Researcher: The target is a GyrI-like domain-containing protein from Pseudomonadota.

Target sequence: MPMSAIERKVLEKEQPILFIRRRLSFADLQRTMGECFGALYGHGQAAGLAIAGLPVARFVSTGPGLWTVDFVMPLAASAESNGEMQMGVLPSGPVAFAVHHGAYDSLSETNAAIEGWIETNGFAVGGPPWESYVTSPGETPDPADWRTEVFWPLKS

Starting binder sequence: MVKTVTFEVDGIRVFLVIRKKPDGKLKIFIGLTDKENPTNRASMTLDVNDLEALRVGLRGLEFGFDDMEQVKRLAERIVEEVEKFLS

The two are predicted to dock like this:
Amino acid sequence: MPMSAIERKVLEKEQPILFIRRRLSFADLQRTMGECFGALYGHGQAAGLAIAGLPVARFVSTGPGLWTVDFVMPLAASAESNGEMQMGVLPSGPVAFAVHHGAYDSLSETNAAIEGWIETNGFAVGGPPWESYVTSPGETPDPADWRTEVFWPLKS
Amino acid sequence: MVKTVTFEVDGIRVFLVIRKKPDGKLKIFIGLTDKENPTNRASMTLDVNDLEALRVGLRGLEFGFDDMEQVKRLAERIVEEVEKFLS
């Protein structure tokens, strides 16, 4: 299976984050991701922030043209904004959730499947979805072993 | 009514989910992935009344790509698949 079963689950607490927001053309995601995560995690380490999780991309706007993406560093507690790095949260509450298996070339299929599941089960999308990159390509060289957690907020 | 279609245009893998809603309107998920660099991805969902509204919505691709002939070929192919679904 290229993905886990889709499930509804409840996130019990908001997740404090620092994030960088970018408006991207199609070809920019890979480069911008590397730059933004490098900047975020470098700052977190240098400033002694309590880094609380794996890199996240939040897809704020997916309309035609430019795509607005948040590159997110989870934190154990709120921190000060720093230049283009903004303090915020990932929401609590119900989500549709699945784990994507393998390389990124089929992530659109996983996201489409979750969106379809939401509709078929009578739920509604409640906010921008996000992906948590729970494997590192440097520590996990075989793309078949990569895992990406995919979250779609649901309206309560 | 739902149809899933996958195709490739100029190195871009297109994953298309076409839904016809009970009121006759269309909901179309469009996933785009660069085959050479799959981290380069984008998606959109268009909720449109008809094919003309779809064509208008797809012009938005012009802002996300540098090659206008590529955008034209992507849009034409997406419209073609939706037309097949409706026929």
């Amino acid at each position: 299976m290229p993905m886990s079963a889709i499930e509804r689950k409840v996130l019990e607490k908001e997740q404090p984050i620092l994030f960088i927001r970018r408006r991207l053309s199609f070809a920019d995601l890979q480069r911008t991701m590397g730059e933004c995560f490098g900047a975020l995690y470098g700052h977190g380490q240098a400033a002694g922030l309590a880094i609380a999780g794996l890199p996240v991309a939040r897809f704020v706007s997916t309309g035609p043209g430019l795509w607005t993406v948040d590159f997110v560093m989870p934190l154990a507690a709120s921190a000060e904004s720093n230049g283009e790095m903004q303090m915020g949260v990932l929401p609590s509450g119900p989500v549709a959730f699945a784990v994507h298996h393998g390389a990124y070339d089929s992530l659109s299929e996983t996201n489409a499947a979750i969106e379809g599941w939401i509709e078929t089960n009578g739920f509604a999308v409640g906010g921008p979805p996000w992906e948590s990159y729970v494997t590192s390509p440097g520590e996990t060289p075989d793309p078949a072993d990569w895992r990406t957690e995919v979250f779609w907020p649901l309206k309560s | 009514m739902v149809k899933t279609v996958t195709f490739e245009v100029d190195g871009i893998r297109v994953f298309l989910v076409i839904r016809k809603k009970p009121d006759g309107k269309l909901k179309i998920f469009i996933g785009l992935t660069d085959k050479e660099n799959p981290t380069n991805r984008a998606s959109m969902t268009l909720d449109v009344n008809d094919l003309e509204a779809l064509r208008v919505g797809l012009r938005g691709l012009e802002f996300g790509f540098d090659d206008m002939e590529q955008v034209k070929r992507l849009a034409e192919r997406i419209v073609e698949e939706v037309e097949k679904f409706l026929s």

Modeller: All structures and binding outcomes here come from computation, not measurement.

Researcher: Which way does binding move if we change the binder's Phe29 to Leu?

Modeller: Sharply downward, in the prediction. Phe29, on the third strand, rests against the target's Ala112, and with Leu no reliable complex emerges. The smaller side chain may cover that helix surface less well than the ring. The starting design remains our template, the best so far.

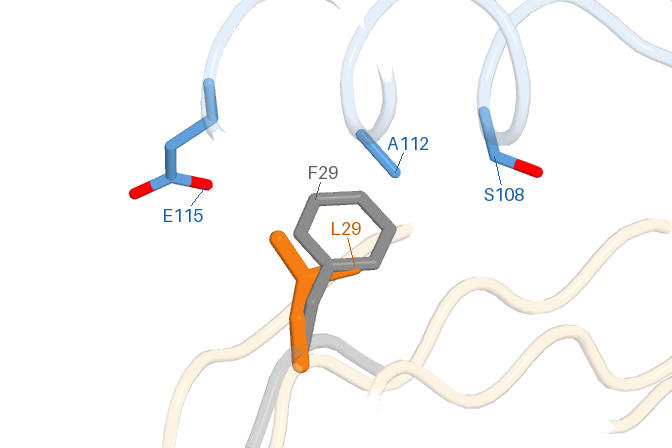
Phe29 to Leu near target Ser108, Ala112 and Glu115, with the old side chain gray, the new one orange and target residues blue. The close-ups each come from a single predicted structure, whose polar contacts are dashed; the text goes by what most predictions agree on, which may be fewer bonds.

Researcher: Is binding gained or reduced with Phe63 to Glu?

Modeller: Gained, by a large predicted margin. This helix position shifts its contact from target Gly65 to Leu66. Binder Leu61 also reaches target Pro64, though binder Gly64 loses its backbone hydrogen bond to target Phe26. A flexible, charged side chain may let the helix settle better against this target loop. Glu63 enters the template.

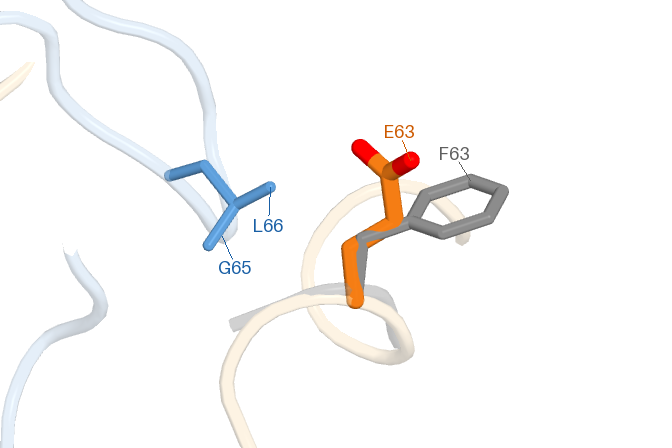
Phe63 to Glu beside target Gly65 and Leu66.

Researcher: Following Lys27 to Arg, how does the candidate compare with the template?

Modeller: It is predicted to bind comparably. Either residue forms a salt bridge from the third strand to target Glu119, so the positive charge seems to matter more than its shape. Lys27 stays.

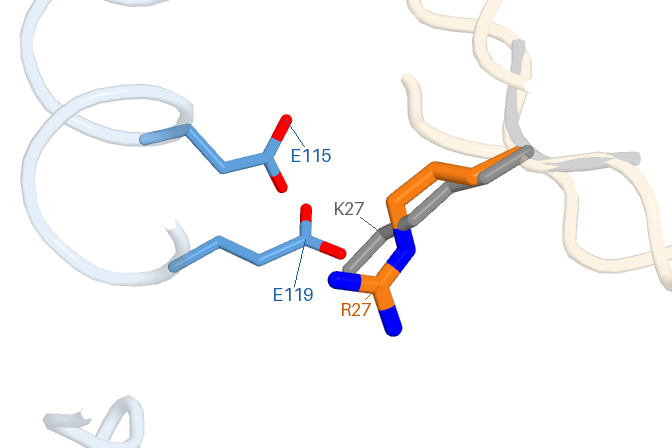
Lys27 to Arg with target Glu115 and Glu119.

Researcher: If we introduce Leu61 to Glu, should we expect improvement?

Modeller: No, expect a decline. Glu keeps this helix position's contact with target Pro64 and adds a hydrogen bond to the target's Gly65 backbone. However, binder Met44 moves from target Gly63 and Pro64 toward Thr62 and Trp67. Placing a charge against the nonpolar proline ring may cost more than the new bond returns. We keep Leu61.

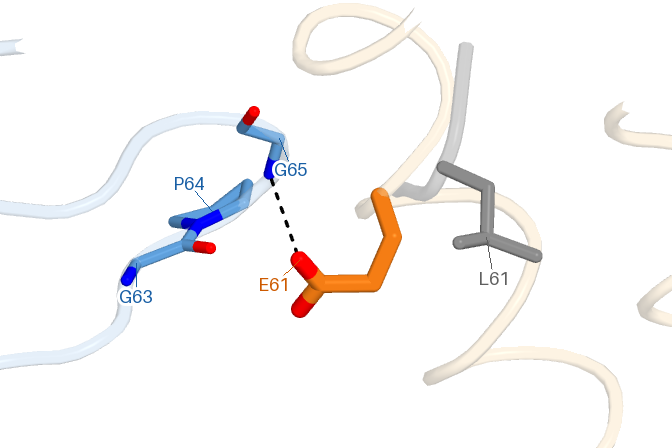
Leu61 to Glu beside target Gly63, Pro64 and Gly65.

Researcher: What direction does binding take with Phe15 to Arg and Met44 to Phe?

Modeller: Predicted binding falls steeply. On the second strand, Arg15 makes a salt bridge with target Glu109 but gives up the ring's contact with target Ala112. On the fourth, Phe44 meets target Gly63 and Pro64 just as Met does. Binder Thr39 and Thr45 lose their packing against target Tyr104 and Glu115, respectively. Neither change can be blamed alone, and the template stands.

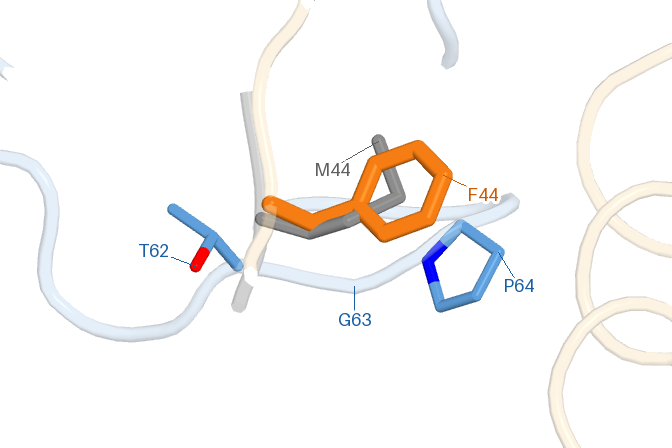
Met44 to Phe against target Thr62, Gly63 and Pro64.

Researcher: Does Pro38 to Phe raise or reduce binding?

Modeller: It greatly reduces modelled binding. Pro38 sits in a binder loop against target Asp105, and the Phe candidate has no dependable placement. Proline restricts the backbone, so it may hold this loop in a shape that a bulky aromatic residue cannot maintain. Pro38 is retained.

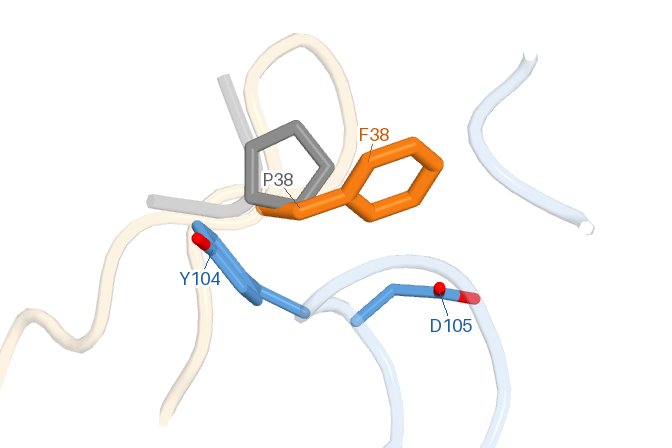
Pro38 to Phe, overlaid on the template's pose, near target Tyr104 and Asp105.

Researcher: How does a candidate with Asn37 to Gln and Ser43 to Arg compare?

Modeller: Its computed binding is about the same. The loop's Asn37 hydrogen bonds to target Gln30, which Gln37 only grazes. On the fourth strand, Arg43 lies against target Phe59 and Asn111, replacing a backbone hydrogen bond to target Trp67. Binder Gly64 regains its bond to target Phe26, while binder Met44 and Leu61 leave target Pro64. Gains and losses may cancel, and neither change is kept.

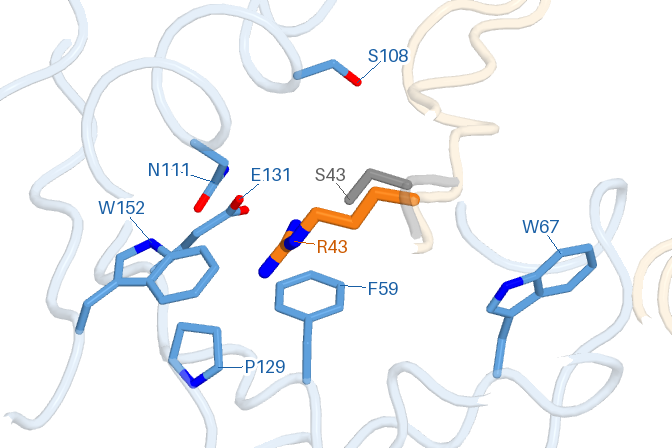
Ser43 to Arg among target residues including Phe59, Trp67 and Asn111.

Researcher: Should we expect improvement from Arg13 to Lys, Thr39 to Ile, Ala42 to Met and Glu63 to Phe together?

Modeller: No, expect a large decline. Lys13 keeps the salt bridge to target Glu109, Ile39 keeps Thr's contacts with target Gln30 and Tyr104, and Met42 extends beyond target Trp67 to Phe26 and nearby loop residues. Phe63 still touches target Leu66, but binder Gly60 loses its backbone bond to target Gly65. Undoing the favorable Glu63 is a plausible cause, though it isn't isolated here. The template is unchanged.

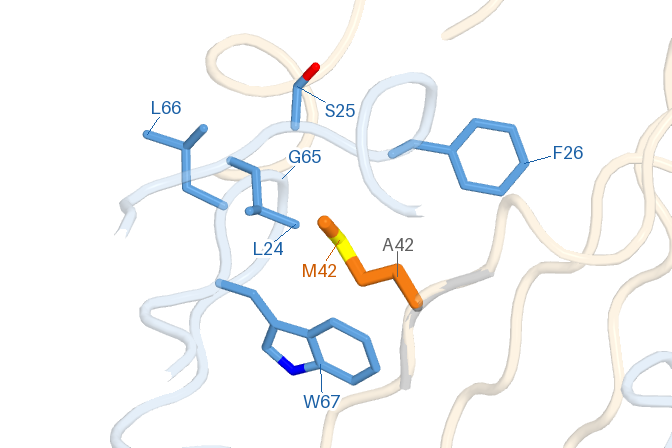
Ala42 to Met with target Ser25, Phe26, Gly65, Leu66 and Trp67.

Researcher: Does binding move up or down with Gly57 to Asp and Phe65 to Tyr?

Modeller: The prediction shows no real shift. Helix position 57 hardly reaches target Pro64 with either residue, and Tyr65 lies against target Phe26 as Phe does. Preserving the aromatic ring probably preserves that loop contact. Neither change is adopted.

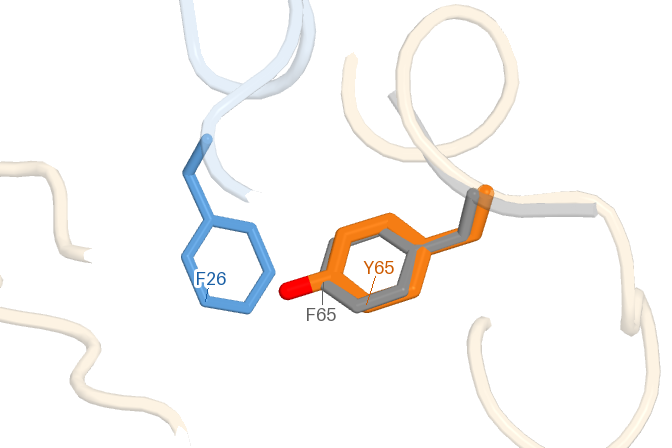
Phe65 to Tyr beside target Phe26.

Researcher: Is binding gained or reduced with Arg19 to Lys, Arg41 to Phe, Met44 to Ala and Leu61 to Ala?

Modeller: Heavily reduced, by prediction, with no trustworthy bound structure. In the template, Arg19 pairs with target Glu119, while Arg41 forms a salt bridge with target Glu131 and a hydrogen bond with target Tyr133. Phe can make neither of Arg41's bonds, and the alanines shorten side chains that cover target Pro64. Any of these could contribute, and all the changes are dropped.

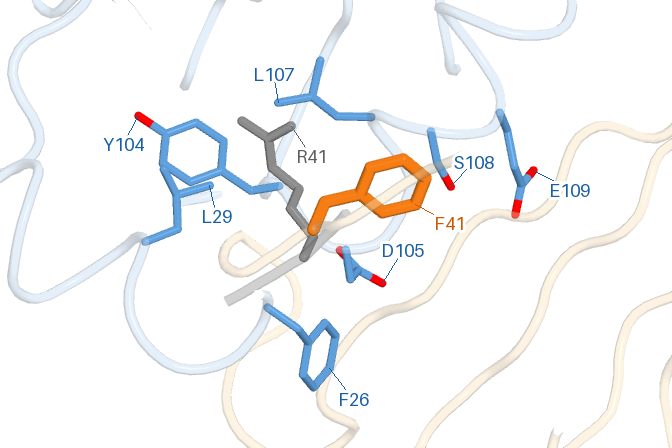
Arg41 to Phe, overlaid on the template's pose, near target Leu29, Tyr104 and Leu107.

Researcher: After Ser43 to Asp and Met44 to Phe, how does the binder compare with the template?

Modeller: It is predicted to bind better. Asp43 trades the backbone bond to target Trp67 for hydrogen bonds to Ser108 and Asn111 on the target helix, both suitable donors for a carboxylate. Phe44 spans target Thr62 as well as Gly63 and Pro64, although binder Arg41 loses target Leu29 and Tyr133. Both changes join the template and share the credit. Phe44's presence here suggests that Arg15 is the likelier liability in the earlier pair.

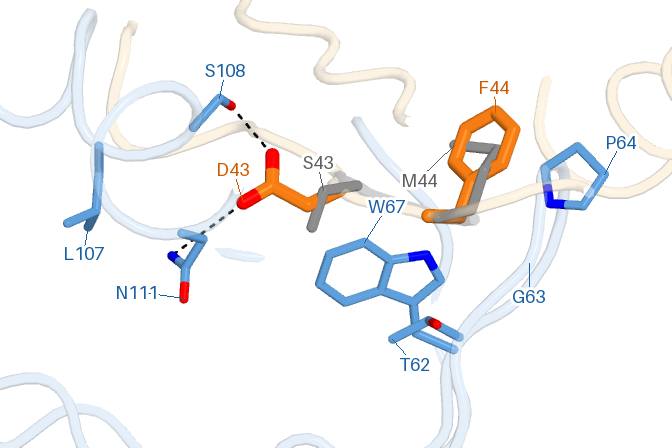
Ser43 to Asp and Met44 to Phe with target Thr62, Gly63, Pro64, Ser108 and Asn111.

Researcher: Would Gly64 to Ala be expected to improve it?

Modeller: No, expect no meaningful change. Gly64, on the helix, only skims the target. Ala makes a backbone hydrogen bond with target Phe26 and touches target Gly65, while binder Phe15 loses target Ser108. The added contacts bring no clear predicted benefit, so the template keeps Gly64.

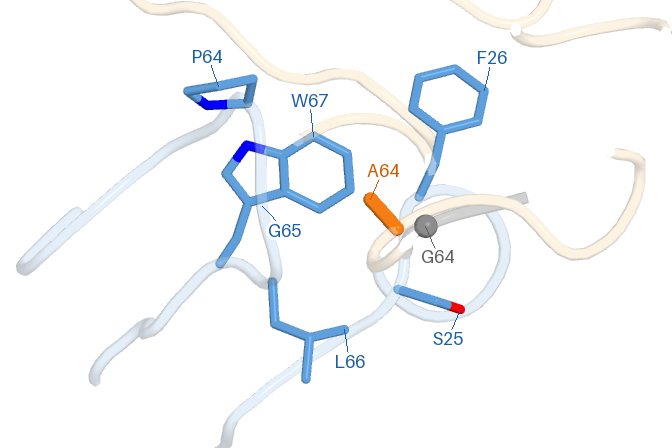
Gly64 to Ala near target Ser25, Phe26, Gly65 and Leu66.

Researcher: Which way does binding go with Val17 to Asn, Asp34 to Val, Asn37 to Val and Ala42 to Phe?

Modeller: Far downward in the prediction, leaving the bound arrangement uncertain. In the template, Val17 scarcely meets target Ala112, Asp34 touches target Phe26, Asn37 bonds to target Gln30 and Ala42 sits against target Trp67. Val37 lacks a hydrogen-bonding side chain and Phe42 may be too bulky, but the causes can't be separated. None is carried forward.

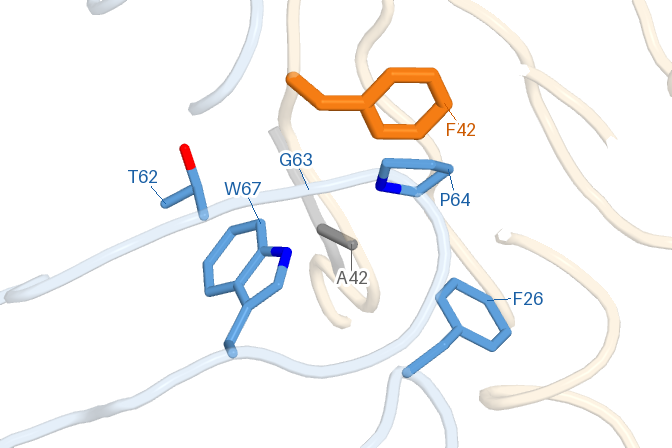
Ala42 to Phe, overlaid on the template's pose, near target Phe26, Pro64 and Trp67.

Researcher: Do we gain or lose binding with Arg13 to Lys, Arg19 to Ile, Pro38 to Glu and Glu63 to Gln?

Modeller: We lose a great deal of predicted binding, and no convincing complex forms. Ile19 cannot keep the salt bridge to target Glu119, and Gln63 removes the charge beside target Leu66. Binder Arg13 and Pro38 both contact target Asp105, which Glu38 might repel. That fits the earlier cost of replacing Pro38 without proving it responsible. The template holds.

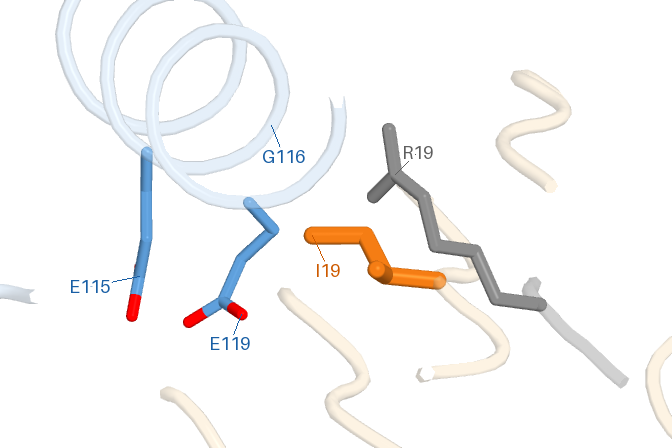
Arg19 to Ile near target Glu115, Gly116 and Glu119.

Researcher: How does the binder compare after Arg13 to Lys, Phe15 to Leu, Ala42 to Met and Gly64 to Ala?

Modeller: Its modelled binding is better than the template's. Lys13 keeps the bond to the target's Asp105 backbone and adds a salt bridge to target Glu109. Leu15 holds target Ser108 and Glu109 but releases Ala112. Met42 reaches target Phe26 as well as Trp67, and Ala64 bonds to that phenylalanine's backbone. Binder Arg19 loses its salt bridge, and binder Asp43 its bond to target Asn111. Flexible, nonpolar Met plausibly suits the aromatic pair, but the gain belongs to the group, and all four are kept.

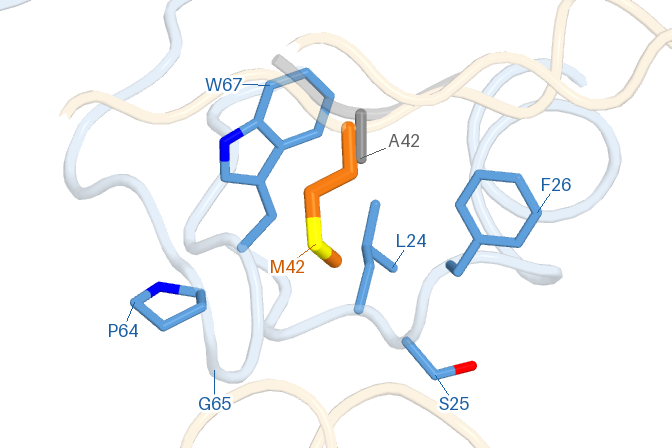
Ala42 to Met among target residues including Phe26 and Trp67.

Researcher: If we introduce Gly31 to Lys and Met42 to Ser, should binding improve?

Modeller: No, expect a steep decline. Gly31, on the third strand, barely reaches target Ser108, whereas Lys lies across target Ser108, Asn111 and Ala112. Binder Phe29 loses target Asn111, and binder Asp43 loses its bond to target Ser108. Ser42 still touches both target aromatics and hydrogen bonds to Trp67. Crowding by Lys or the loss of Met's nonpolar bulk could be responsible. We take neither change.

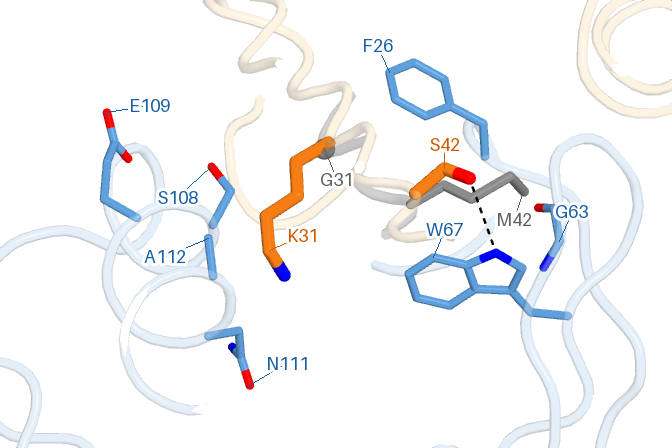
Gly31 to Lys and Met42 to Ser with target Phe26, Trp67, Ser108, Asn111 and Ala112.

Researcher: In which direction does binding shift with Leu15 to Phe and Leu61 to Gln?

Modeller: Strongly downward, as computed, with no reliable docking. Leu15 contacts target Ser108 and Glu109, and Leu61 covers target Pro64. Earlier templates accommodate Phe15, while Glu61 is unfavorable, so polarity at position 61 is the likelier problem, though that is an inference. Both leucines stay.

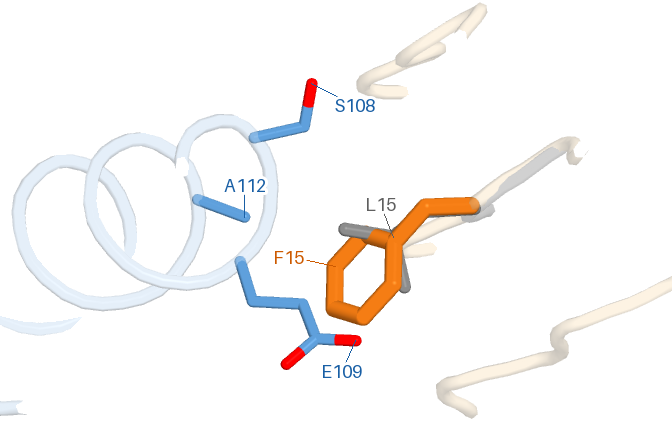
Leu15 to Phe, overlaid on the template's pose, near target Ser108, Glu109 and Ala112.

Researcher: Which design is best overall?

Modeller: The one carrying Arg13 to Lys, Phe15 to Leu, Ala42 to Met, Ser43 to Asp, Met44 to Phe, Phe63 to Glu and Gly64 to Ala. It is predicted to bind far better than the start, with a confidently modelled interface.

Final sequence: MVKTVTFEVDGIKVLLVIRKKPDGKLKIFIGLTDKENPTNRMDFTLDVNDLEALRVGLRGLEEAFDDMEQVKRLAERIVEEVEKFLS

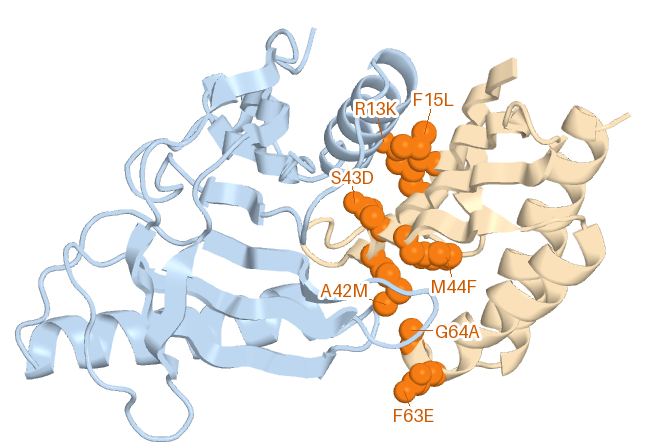
The final complex, with the target pale blue, the binder pale orange and side chains that differ from the start as orange spheres.

Researcher: What does this target want from a binder?

Modeller: The predictions favor nonpolar cover for the target's Phe26, Trp67 and Pro64. Binder Ile12, Leu32, Met42 and an aromatic residue at 65 surround target Phe26, with Met42 also reaching Trp67. Binder Phe44, Leu46 and Leu61 cover target Pro64, and Phe29 lies against the target helix at Ala112.

Around those patches, they favor matched polar partners: positive binder residues at 13, 27 and 41 for target Glu109, Glu119 and Glu131, binder Asp43 for target Ser108, and binder Thr45 for target Glu115. Binder Glu63, the only change with a large predicted gain by itself, pairs with target Arg23 in the final model. The binder loop from Asn37 to Asn40 supplies hydrogen bonds around target Gln30.

They disfavor shrinking binder Phe29 to Leu, replacing Pro38 or making position 61 polar. Less certainly, because these come with other changes, they argue against Arg at 15, a long side chain at 31 and removing Arg41.